# A helical minibinder on a Leptospira thioredoxin domain

The binder covered a long strip of the target, a thioredoxin domain-containing protein from Leptospira. The strip ran from an exposed helix, across loops bearing arginines and a phenylalanine, to leucine-bearing strands near the N-terminus.

Target sequence: MKVYLGDLPVELIGKRPKTGEPIDGKFGFRPVLNTKANFPCLGNVKGIVFLSTLPNVRSFACSTQVLDLEEEVIKRKIPAKIFHLASCGKESWSEIKNLHPQLKAHGYSLQNCNTNDVNRFKHKLGVGVSNSNRLAHGLFVLKNGKFIASYIPKQQYGVPNIKRFLNRLERSLHS

Starting binder, 80 residues: MKREIEKILKEIEKNEKELEKLVKKNLELLHTVHSFIENVEMYVELIENQGAPYKYLKKAKRDYRKGLRELRKYVREELS

In silico complex, binder last:
């Protein structure tokens, strides 16, 4: 799948999940924000789950995605768990927590994770940057372990349009 | 005596608020620096790994120099 970073074409591995598809398996991603527990088996989590993917929280685009998603979910009173997964490690996540101590969502890192887990995840969600360790920006929603929404911006430069994504999602949640 | 204690506590509270403001400002500056560096590193990595045209490398260098000038200006204005 082809996306862009500004004018630079970027190839992503995998495909966006279809609505209704389960997320199979367990991924050994390391906890780095607000939790000591490993990444949960999302197929077993009841209720609404937001899964946010991003390259590195040290960039404004990534840190703003984290902040805006949590703020909008809270503002809209959506009863959900929020998980963030990034290619960066604990030092980068700690910097963002220190700057924004109000953050409550759980953050995870791909660093030092099993290569098969990382590749399976990238292929299942379509967020792996080709020939890179980076994740693309992506927003995913599960309900009772099944995907009900996904968004991978065509333009990867900048913050994903979280308000528009949630507006579309809310109509789906009420049906 | 009560009045003197209240004055000391109010001064401590004032100093704590000022320190918190300075710490927050320094964290924002640090994040600005790291965001710029990360963006440049990302462009360079993708250009090299994707085989992108040389113009993207030249653009990344120009954007890097511009960002450093803006960062130096910002730091000088905020810390002077």
């Amino acid at each position: 799948m082809k996306v862009y970073l500004g004018d630079l074409p970027v190839e992503l591995i995998g495909k966006r999940p279809k609505t209704g598809e389960p997320i199979d398996g367990k991924f050994g991603f390391r906890p780095v924000l607000n939790t000591k527990a490993n990444f949960p088996c999302l197929g077993n989590v009841k209720g609404i789950v937001f899964l946010s993917t991003l390259p590195n929280v040290r960039s404004f685009a990534c840190s703003t995605q984290v902040l805006d998603l949590e703020e909008e979910v809270i503002k809209r009173k959506i009863p959900a768990k929020i998980f963030h997964l990034a290619s960066c490690g604990k030092e980068s996540w700690s910097e963002i927590k220190n700057l924004h101590p109000q953050l409550k969502a759980h953050g995870y890192s791909l660093q030092n994770c099993n290569t098969n887990d990382v590749n399976r995840f990238k292929h299942k969600l379509g967020v792996g940057v080709s020939n890179s360790n980076r994740l693309a920006h992506g927003l995913f929603v599960l309900k009772n372990g099944k995907f009900i929404a996904s968004y991978i911006p065509k333009q990867q430069y900048g913050v994903p349009n979280i308000k528009r994504f949630l507006n579309r999602l809310e109509r789906s949640l009420h049906s | 005596m009560k009045r003197e204690i209240e004055k000391i506590l109010k001064e401590i509270e004032k100093n704590e608020k000022e320190l918190e403001k300075l710490v927050k400002k320094n964290l924002e500056l640090l994040h600005t620096v790291h965001s710029f560096i990360e963006n440049v590193e990302m462009y360079v990595e993708l250009i090299e790994n994707q085989g992108a045209p040389y113009k993207y490398l030249k653009k990344a260098k120009r954007d890097y120099r511009k960002g450093l000038r803006e960062l130096r200006k910002y730091v000088r204005e905020e810390l002077s």

The binder's second helix made most of the contacts, reaching from target L99 past R58 and F60 to L5 and the loop from S130 to R134. All structures and outcomes here came from computational prediction rather than measurement, and real binding may differ. Each design was made from, and compared with, the best one so far, called the incumbent.

## The target's R134 loop and L99 edge

Design 1 combined M42V and E45D. Binder M42 had rested against target L5 and R134, while E45 had formed a hydrogen bond with target S132 and a salt bridge with R134. The pair was predicted to be very damaging. No reliable placement of the binder emerged. Both side chains became shorter and may have fallen out of reach, and valine also suits helices poorly, but the two effects were not separated.

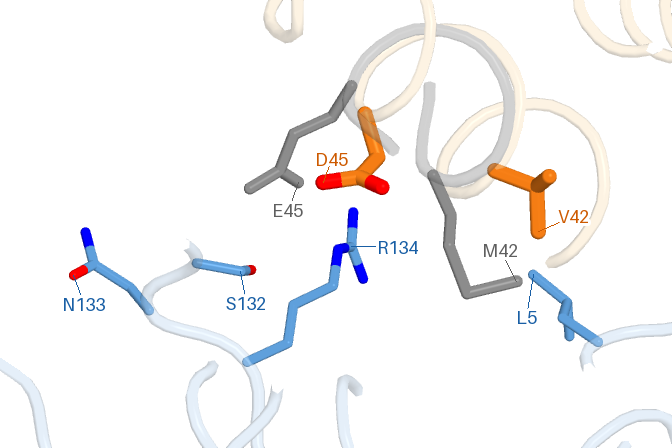
M42V and E45D overlaid on the earlier pose, with old side chains gray, new ones orange, and target L5, S132, N133 and R134 blue. Each close-up shows one of several predicted models, with close polar atoms joined by dashes; only those that persist from model to model count as bonds in the text.

Design 2 carried K24I alone. This binder loop lysine had touched target L99 and hydrogen-bonded to its backbone. Isoleucine was predicted to be severely harmful, and the binding mode became uncertain. Its side chain cannot donate a hydrogen bond, and its branched shape may also have disturbed the loop.

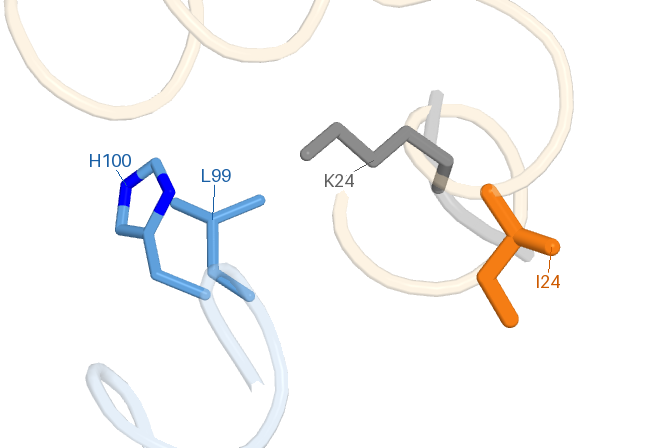
K24I overlaid on the earlier pose, beside target L99 and H100.

Design 3 introduced N49A near the end of the second helix, where asparagine had hydrogen-bonded to the backbone of target N131. The mutation was predicted to be highly advantageous, and this design became the incumbent. A49 lay against N131 and bonded to it through its own backbone. Binder L46 shifted from target L8 to V10, Q50 gained a bond to the target E11 backbone, and Y56 lost its bond to target D7. A small, helix-favoring residue probably let this end settle more comfortably against the loop.

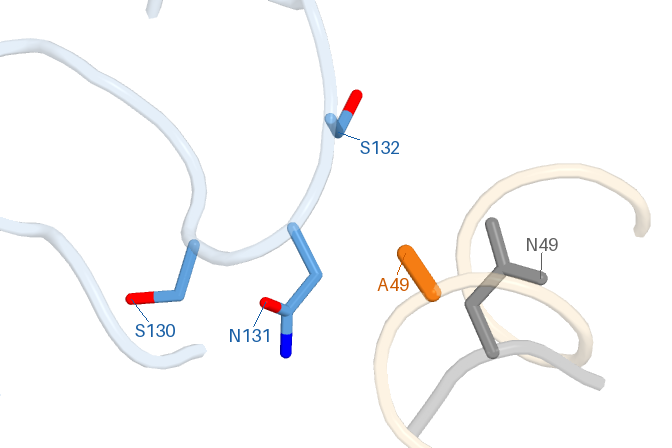
N49A beside target S130, N131 and S132.

Design 4 added L27I and E45N to the A49 background. Binder L27 had leaned on target N98 and L99, and E45 had engaged target S132 and R134. Together they were predicted to be strongly harmful. The complex was too uncertain to read contacts from. Removing the charge opposite R134 was a plausible cause, as was putting a beta-branched residue into the helix.

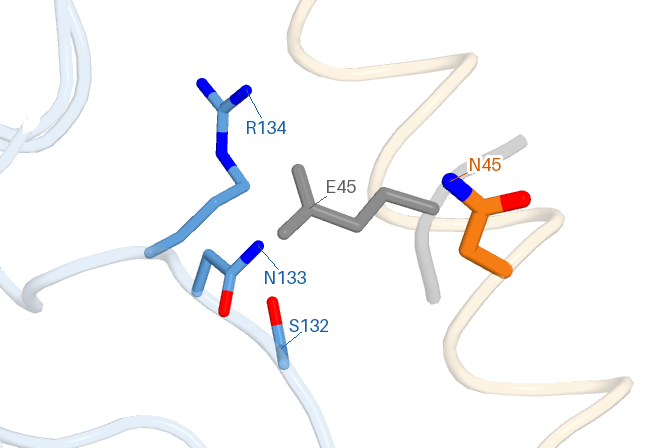
E45N near target S132, N133 and R134.

## Around target F60, E95 and L99

Design 5 made the mutation E28V at a second-helix position that had touched target L99. It was predicted to be tolerated, with essentially no change, and the incumbent stayed. Valine only grazed target F60 and L99, so it probably buried too little surface to profit from being hydrophobic.

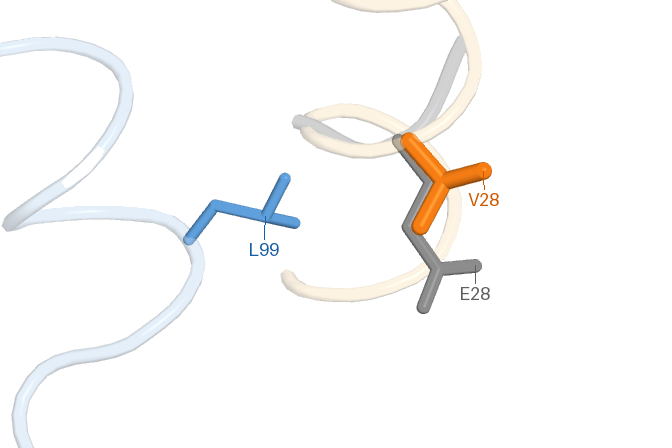
E28V next to target L99.

Design 6 paired H34D with S35D in the middle of the helix. Binder H34 had lain against target R58 and hydrogen-bonded to E95. S35 had fitted against target S59 and F60, bonding to the backbones of R58 and F60. The aspartates were predicted to be very harmful, leaving no well-defined complex. D34 may have been repelled by E95, and D35 may have forced a charge into a snug site.

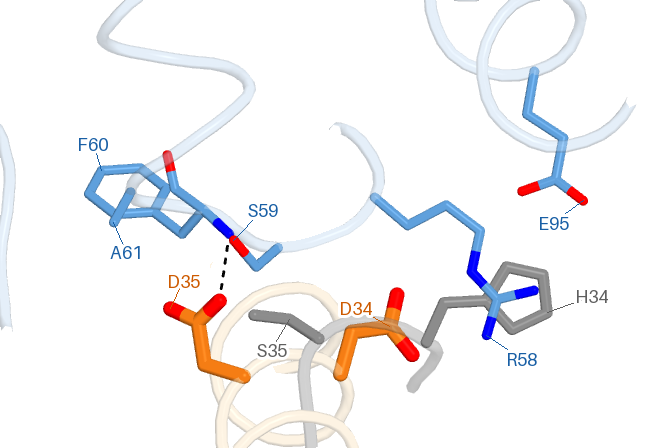
H34D and S35D with target R58, S59, F60, A61 and E95.

Design 7 changed binder loop residues at opposite ends of the helix, with K24N and A52S. The lysine had bonded to the backbone of target L99, and the alanine had touched target L8. This combination was predicted to be highly damaging, and the binder could not be placed with confidence. Asparagine may have lacked lysine's reach, which would also fit the isoleucine result, although a more polar residue beside L8 could have contributed.

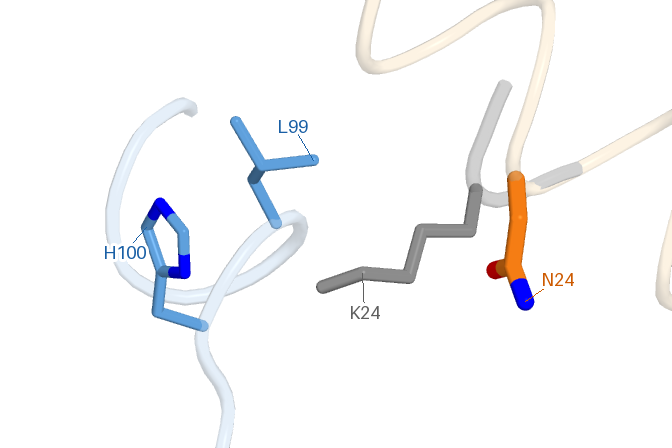
K24N near target L99 and H100.

## Target L5 and the neighboring loops

Design 8 brought together M42Q and Q50H. Binder M42 had contacted target L5 and R134, and Q50 had bonded to the backbones of target E11 and S130. The pair was predicted to be helpful, and both joined A49 in the new incumbent. Q42 kept methionine's neighbors, while H50 lay against target V10 and retained the bond to E11 but not S130. Binder Y43 gained a hydrogen bond to target D7 and L46 reached target V129, though the bonds from binder H31 to target E95 and from binder E45 to target S132 disappeared. This comparison alone could not assign the gain to either mutation.

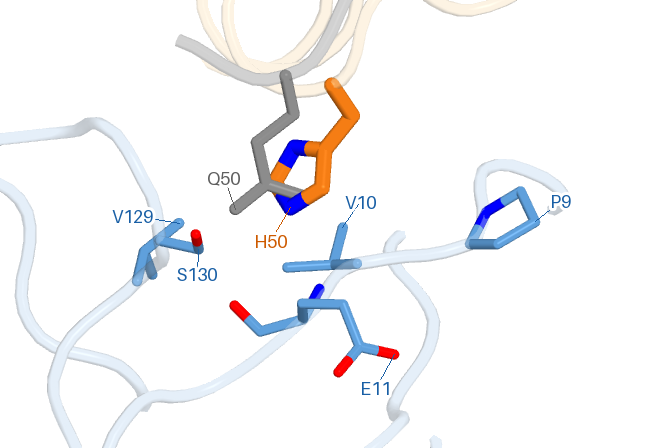
Q50H among target P9, V10, E11, V129 and S130.

Design 9 combined V40S with Q42M. Binder V40 had no consistent partner on the target, whereas Q42 had touched target L5 and R134. The result was predicted to be markedly harmful. M42 kept those contacts and added target P55, and new hydrogen bonds appeared elsewhere, while binder L46 lost target V10. These mixed changes did not explain so large a drop. Serine might also have weakened the binder's helix.

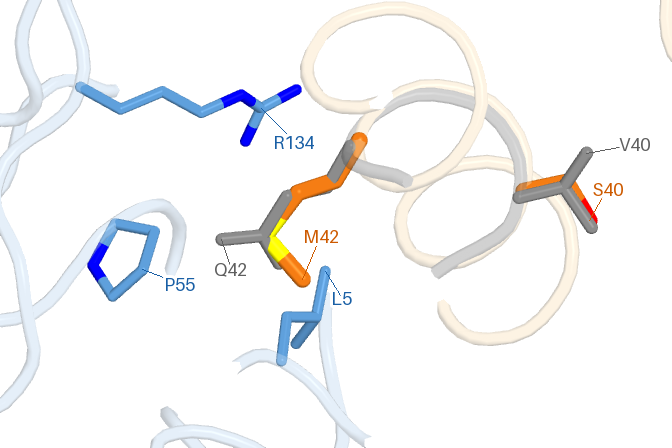
V40S and Q42M with target L5, P55 and R134.

Design 10 carried H34Y and E38Q. Binder H34 had contacted target R58 and bonded to E95, while E38 had sat against target N56 and S59 and formed a salt bridge with R134. The mutations were predicted to be severely damaging, with no dependable binding mode. Tyrosine may have been too bulky for the site, or neutral glutamine a poor substitute for an acid beside arginine.

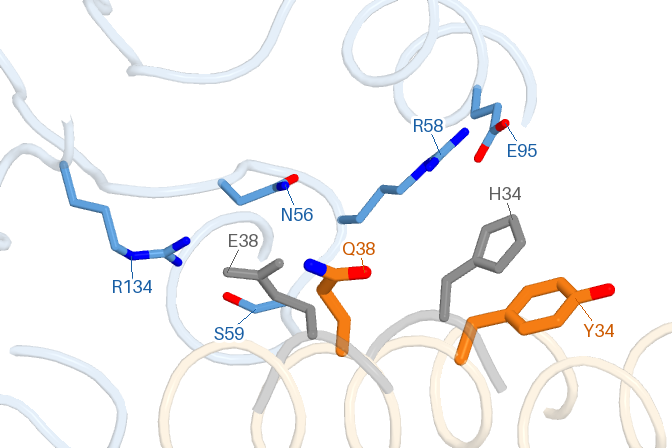
H34Y and E38Q facing target N56, R58, S59, E95 and R134.

Design 11 joined H34D to A49S, replacing the histidine beside target R58 and E95 and the alanine against target N131. It was predicted to be very harmful, and the binder's position was unresolved. Both designs containing D34 had now fared badly, consistent with repulsion from E95, but each carried another mutation, and the effect of S49 remained unknown.

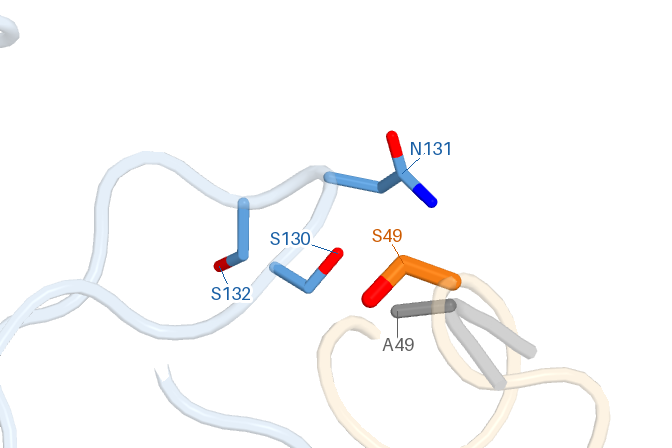
A49S beside target S130, N131 and S132.

Design 12 isolated Q42M, at the binder position facing target L5 and R134. On its own, methionine was predicted to be highly damaging. It touched the same residues, but binder L46 lost target V10 and V129, and E38 lost target S59. Glutamine's polar amide may have suited the edge of R134 better and helped seat the helix. The result pointed to Q42 as the useful part of design 8 and showed that design 9 could be explained without V40S.

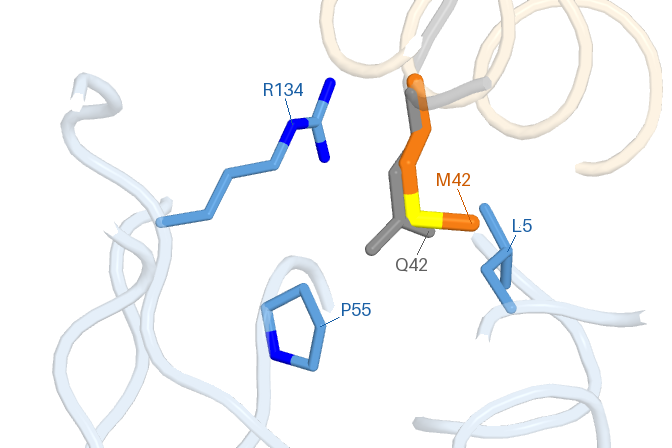
Q42M against target L5, P55 and R134.

Design 13 paired E28V, at the contact with target L99, with Q42M, beside target L5 and R134. The combination was predicted to be strongly harmful. V28 scarcely reached L99, and M42 kept glutamine's neighbors. Binder H31 and E45 regained hydrogen bonds, but Y43 lost its hold on target D7 and L8. Given the two single mutations, methionine was the likelier cause.

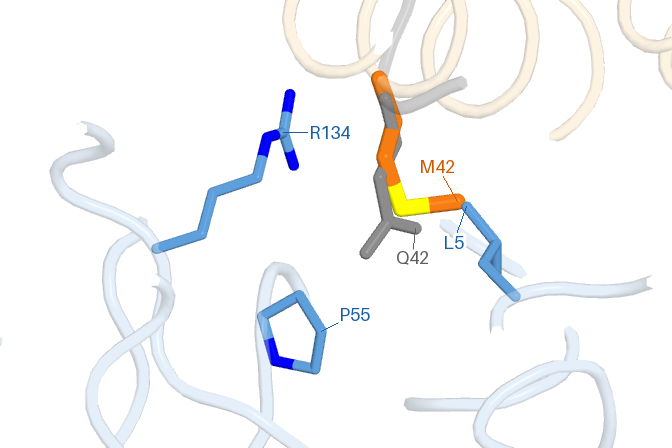
Q42M with target L5, P55 and R134 around it.

## The target's N-terminal strands and the opposite end of the site

Design 14 introduced L46R and Y56F. Binder L46 had nestled against target V10 and V129, and Y56, on the third helix, had covered target D7, L8 and P9. These were predicted to be very damaging, and no trustworthy arrangement emerged. Arginine probably suited a hydrophobic patch near target R134 poorly, though loss of the tyrosine hydroxyl could also have mattered.

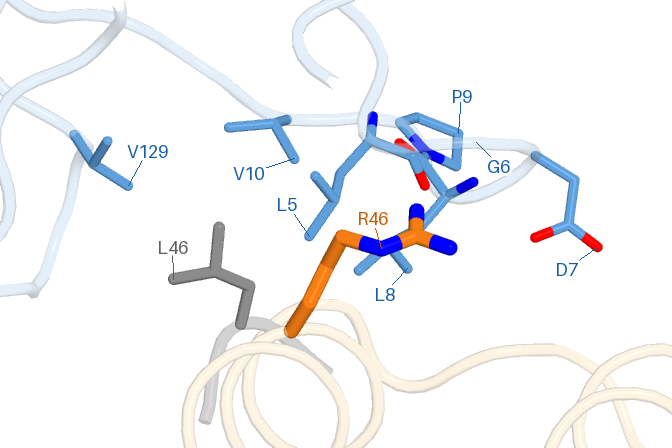
L46R overlaid on the earlier pose, with target L5 through V10 and V129.

Design 15 made the single mutation Y56H in the binder residue lying over target D7, L8 and P9. Histidine was predicted to be severely harmful, leaving the docking uncertain. Its smaller, more polar ring probably covered the leucine and proline less well.

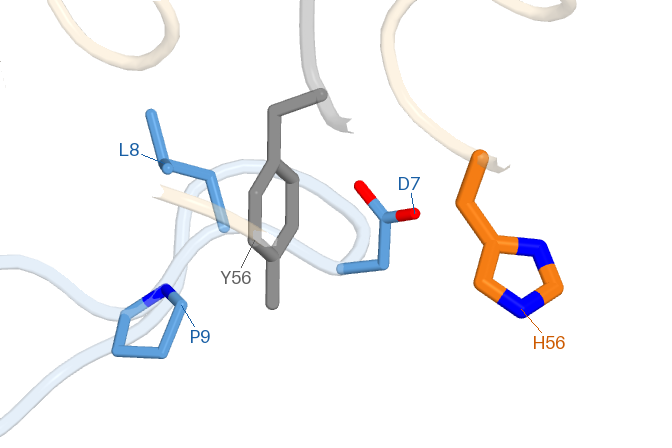
Y56H overlaid on the earlier pose, beside target D7, L8 and P9.

Design 16 combined L27M and H31D at the other end of the interface. Binder L27 had touched target N98 and L99. H31 had been enclosed by target R58, S59, F60, I96 and L99, hydrogen-bonding to S63 and the R58 backbone. The pair was predicted to be highly damaging, with no clear bound position. Burying a charge in place of the ring seemed the likeliest problem, but it was not isolated from L27M.

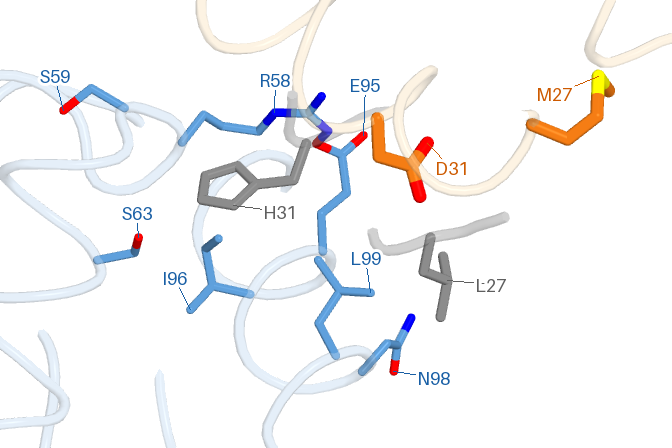
L27M and H31D with target R58, S59, S63, E95, I96, N98 and L99.

Design 17 carried E28K and L46A, at binder positions that had contacted target L99 and the target V10 and V129 patch, respectively. It was predicted to be very harmful, and the interface could not be modelled reliably. Alanine may have left the valines uncovered. Position 28 had accepted valine, but a charge reversal there could have had its own cost.

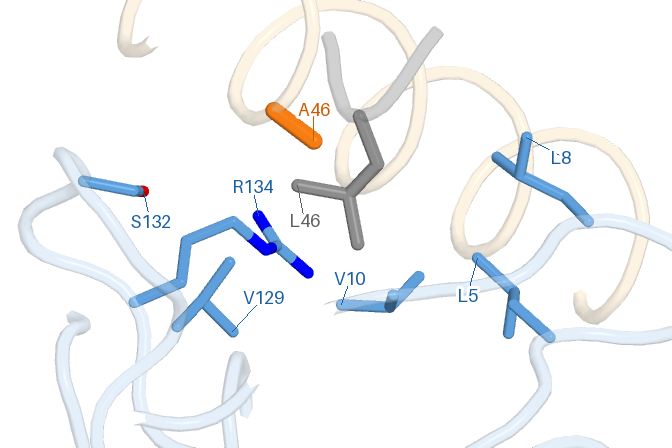
L46A among target L5, L8, V10, V129, S132 and R134.

Design 18 paired H50Q with R76K. Binder H50 had lain against target V10 and E11 and bonded to the E11 backbone, while R76, on the third helix, had made no lasting target contact. The pair was predicted to be advantageous and was carried forward. Q50 touched V10 and bonded to the backbones of both target E11 and S130. Farther away, binder E16 formed a salt bridge with target R58, E38 also met R58, and L30 reached target E95, while E28 left target L99. Glutamine's bridging of strand and loop was a plausible reason, though R76K could not be excluded.

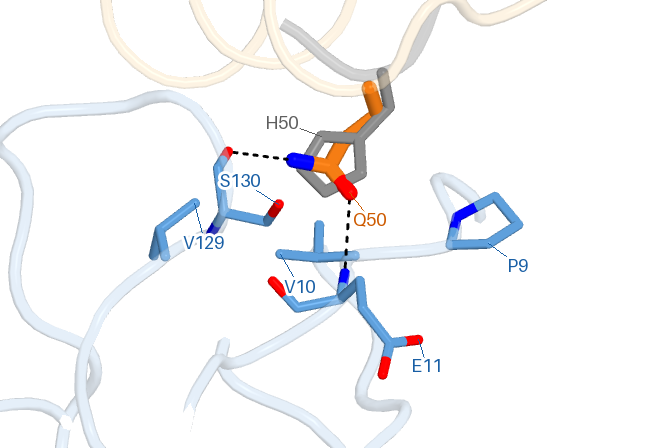
H50Q among target P9, V10, E11, V129 and S130.

## The whole interface

Design 18 was the best overall. It differed from the start by M42Q, N49A and R76K, a set predicted to be highly advantageous, and its interface was modelled with confidence.

Final binder sequence: MKREIEKILKEIEKNEKELEKLVKKNLELLHTVHSFIENVEQYVELIEAQGAPYKYLKKAKRDYRKGLRELRKYVKEELS

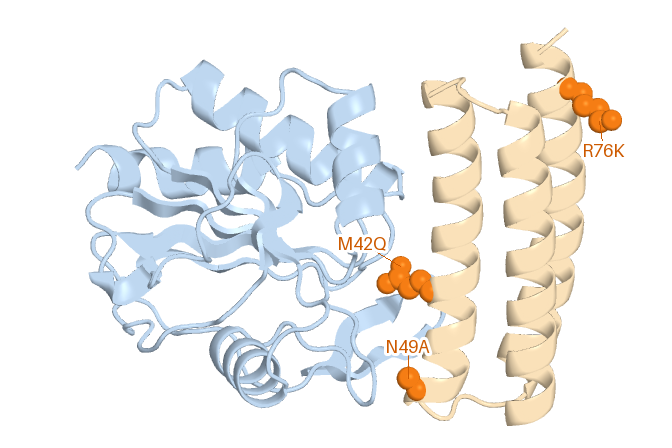
The final complex, with the target pale blue, the binder pale orange and side chains that differ from the start as orange spheres.

The predictions favored a long helix with closely fitted polar residues at its center. Binder H31 occupied the pocket by target F60 and I96, H34 bonded to target E95, and a small S35 approached the target backbone. Acids at binder positions 38 and 45 paired with target R134, while E16, E38 and E41 met target R58. Designs that put aspartate at 31, 34 or 35, or shortened or neutralized the acids facing R134, fared badly, although all carried paired mutations.

Toward the target's strands, the predictions favored hydrophobic cover from binder L46 and large aromatic rings at Y43 and Y56, with Q50 reaching exposed target backbone. Single mutations gave the clearest preferences: alanine over asparagine at 49, glutamine over methionine at 42, tyrosine over histidine at 56, and lysine over isoleucine at 24, even though K24 was not among the final contacts. Binder position 28 allowed some freedom. For predicted binding, the things to avoid were charge in tight pockets, less hydrophobic cover over the target's leucines and valines, and the loss of long acidic side chains opposite its arginines.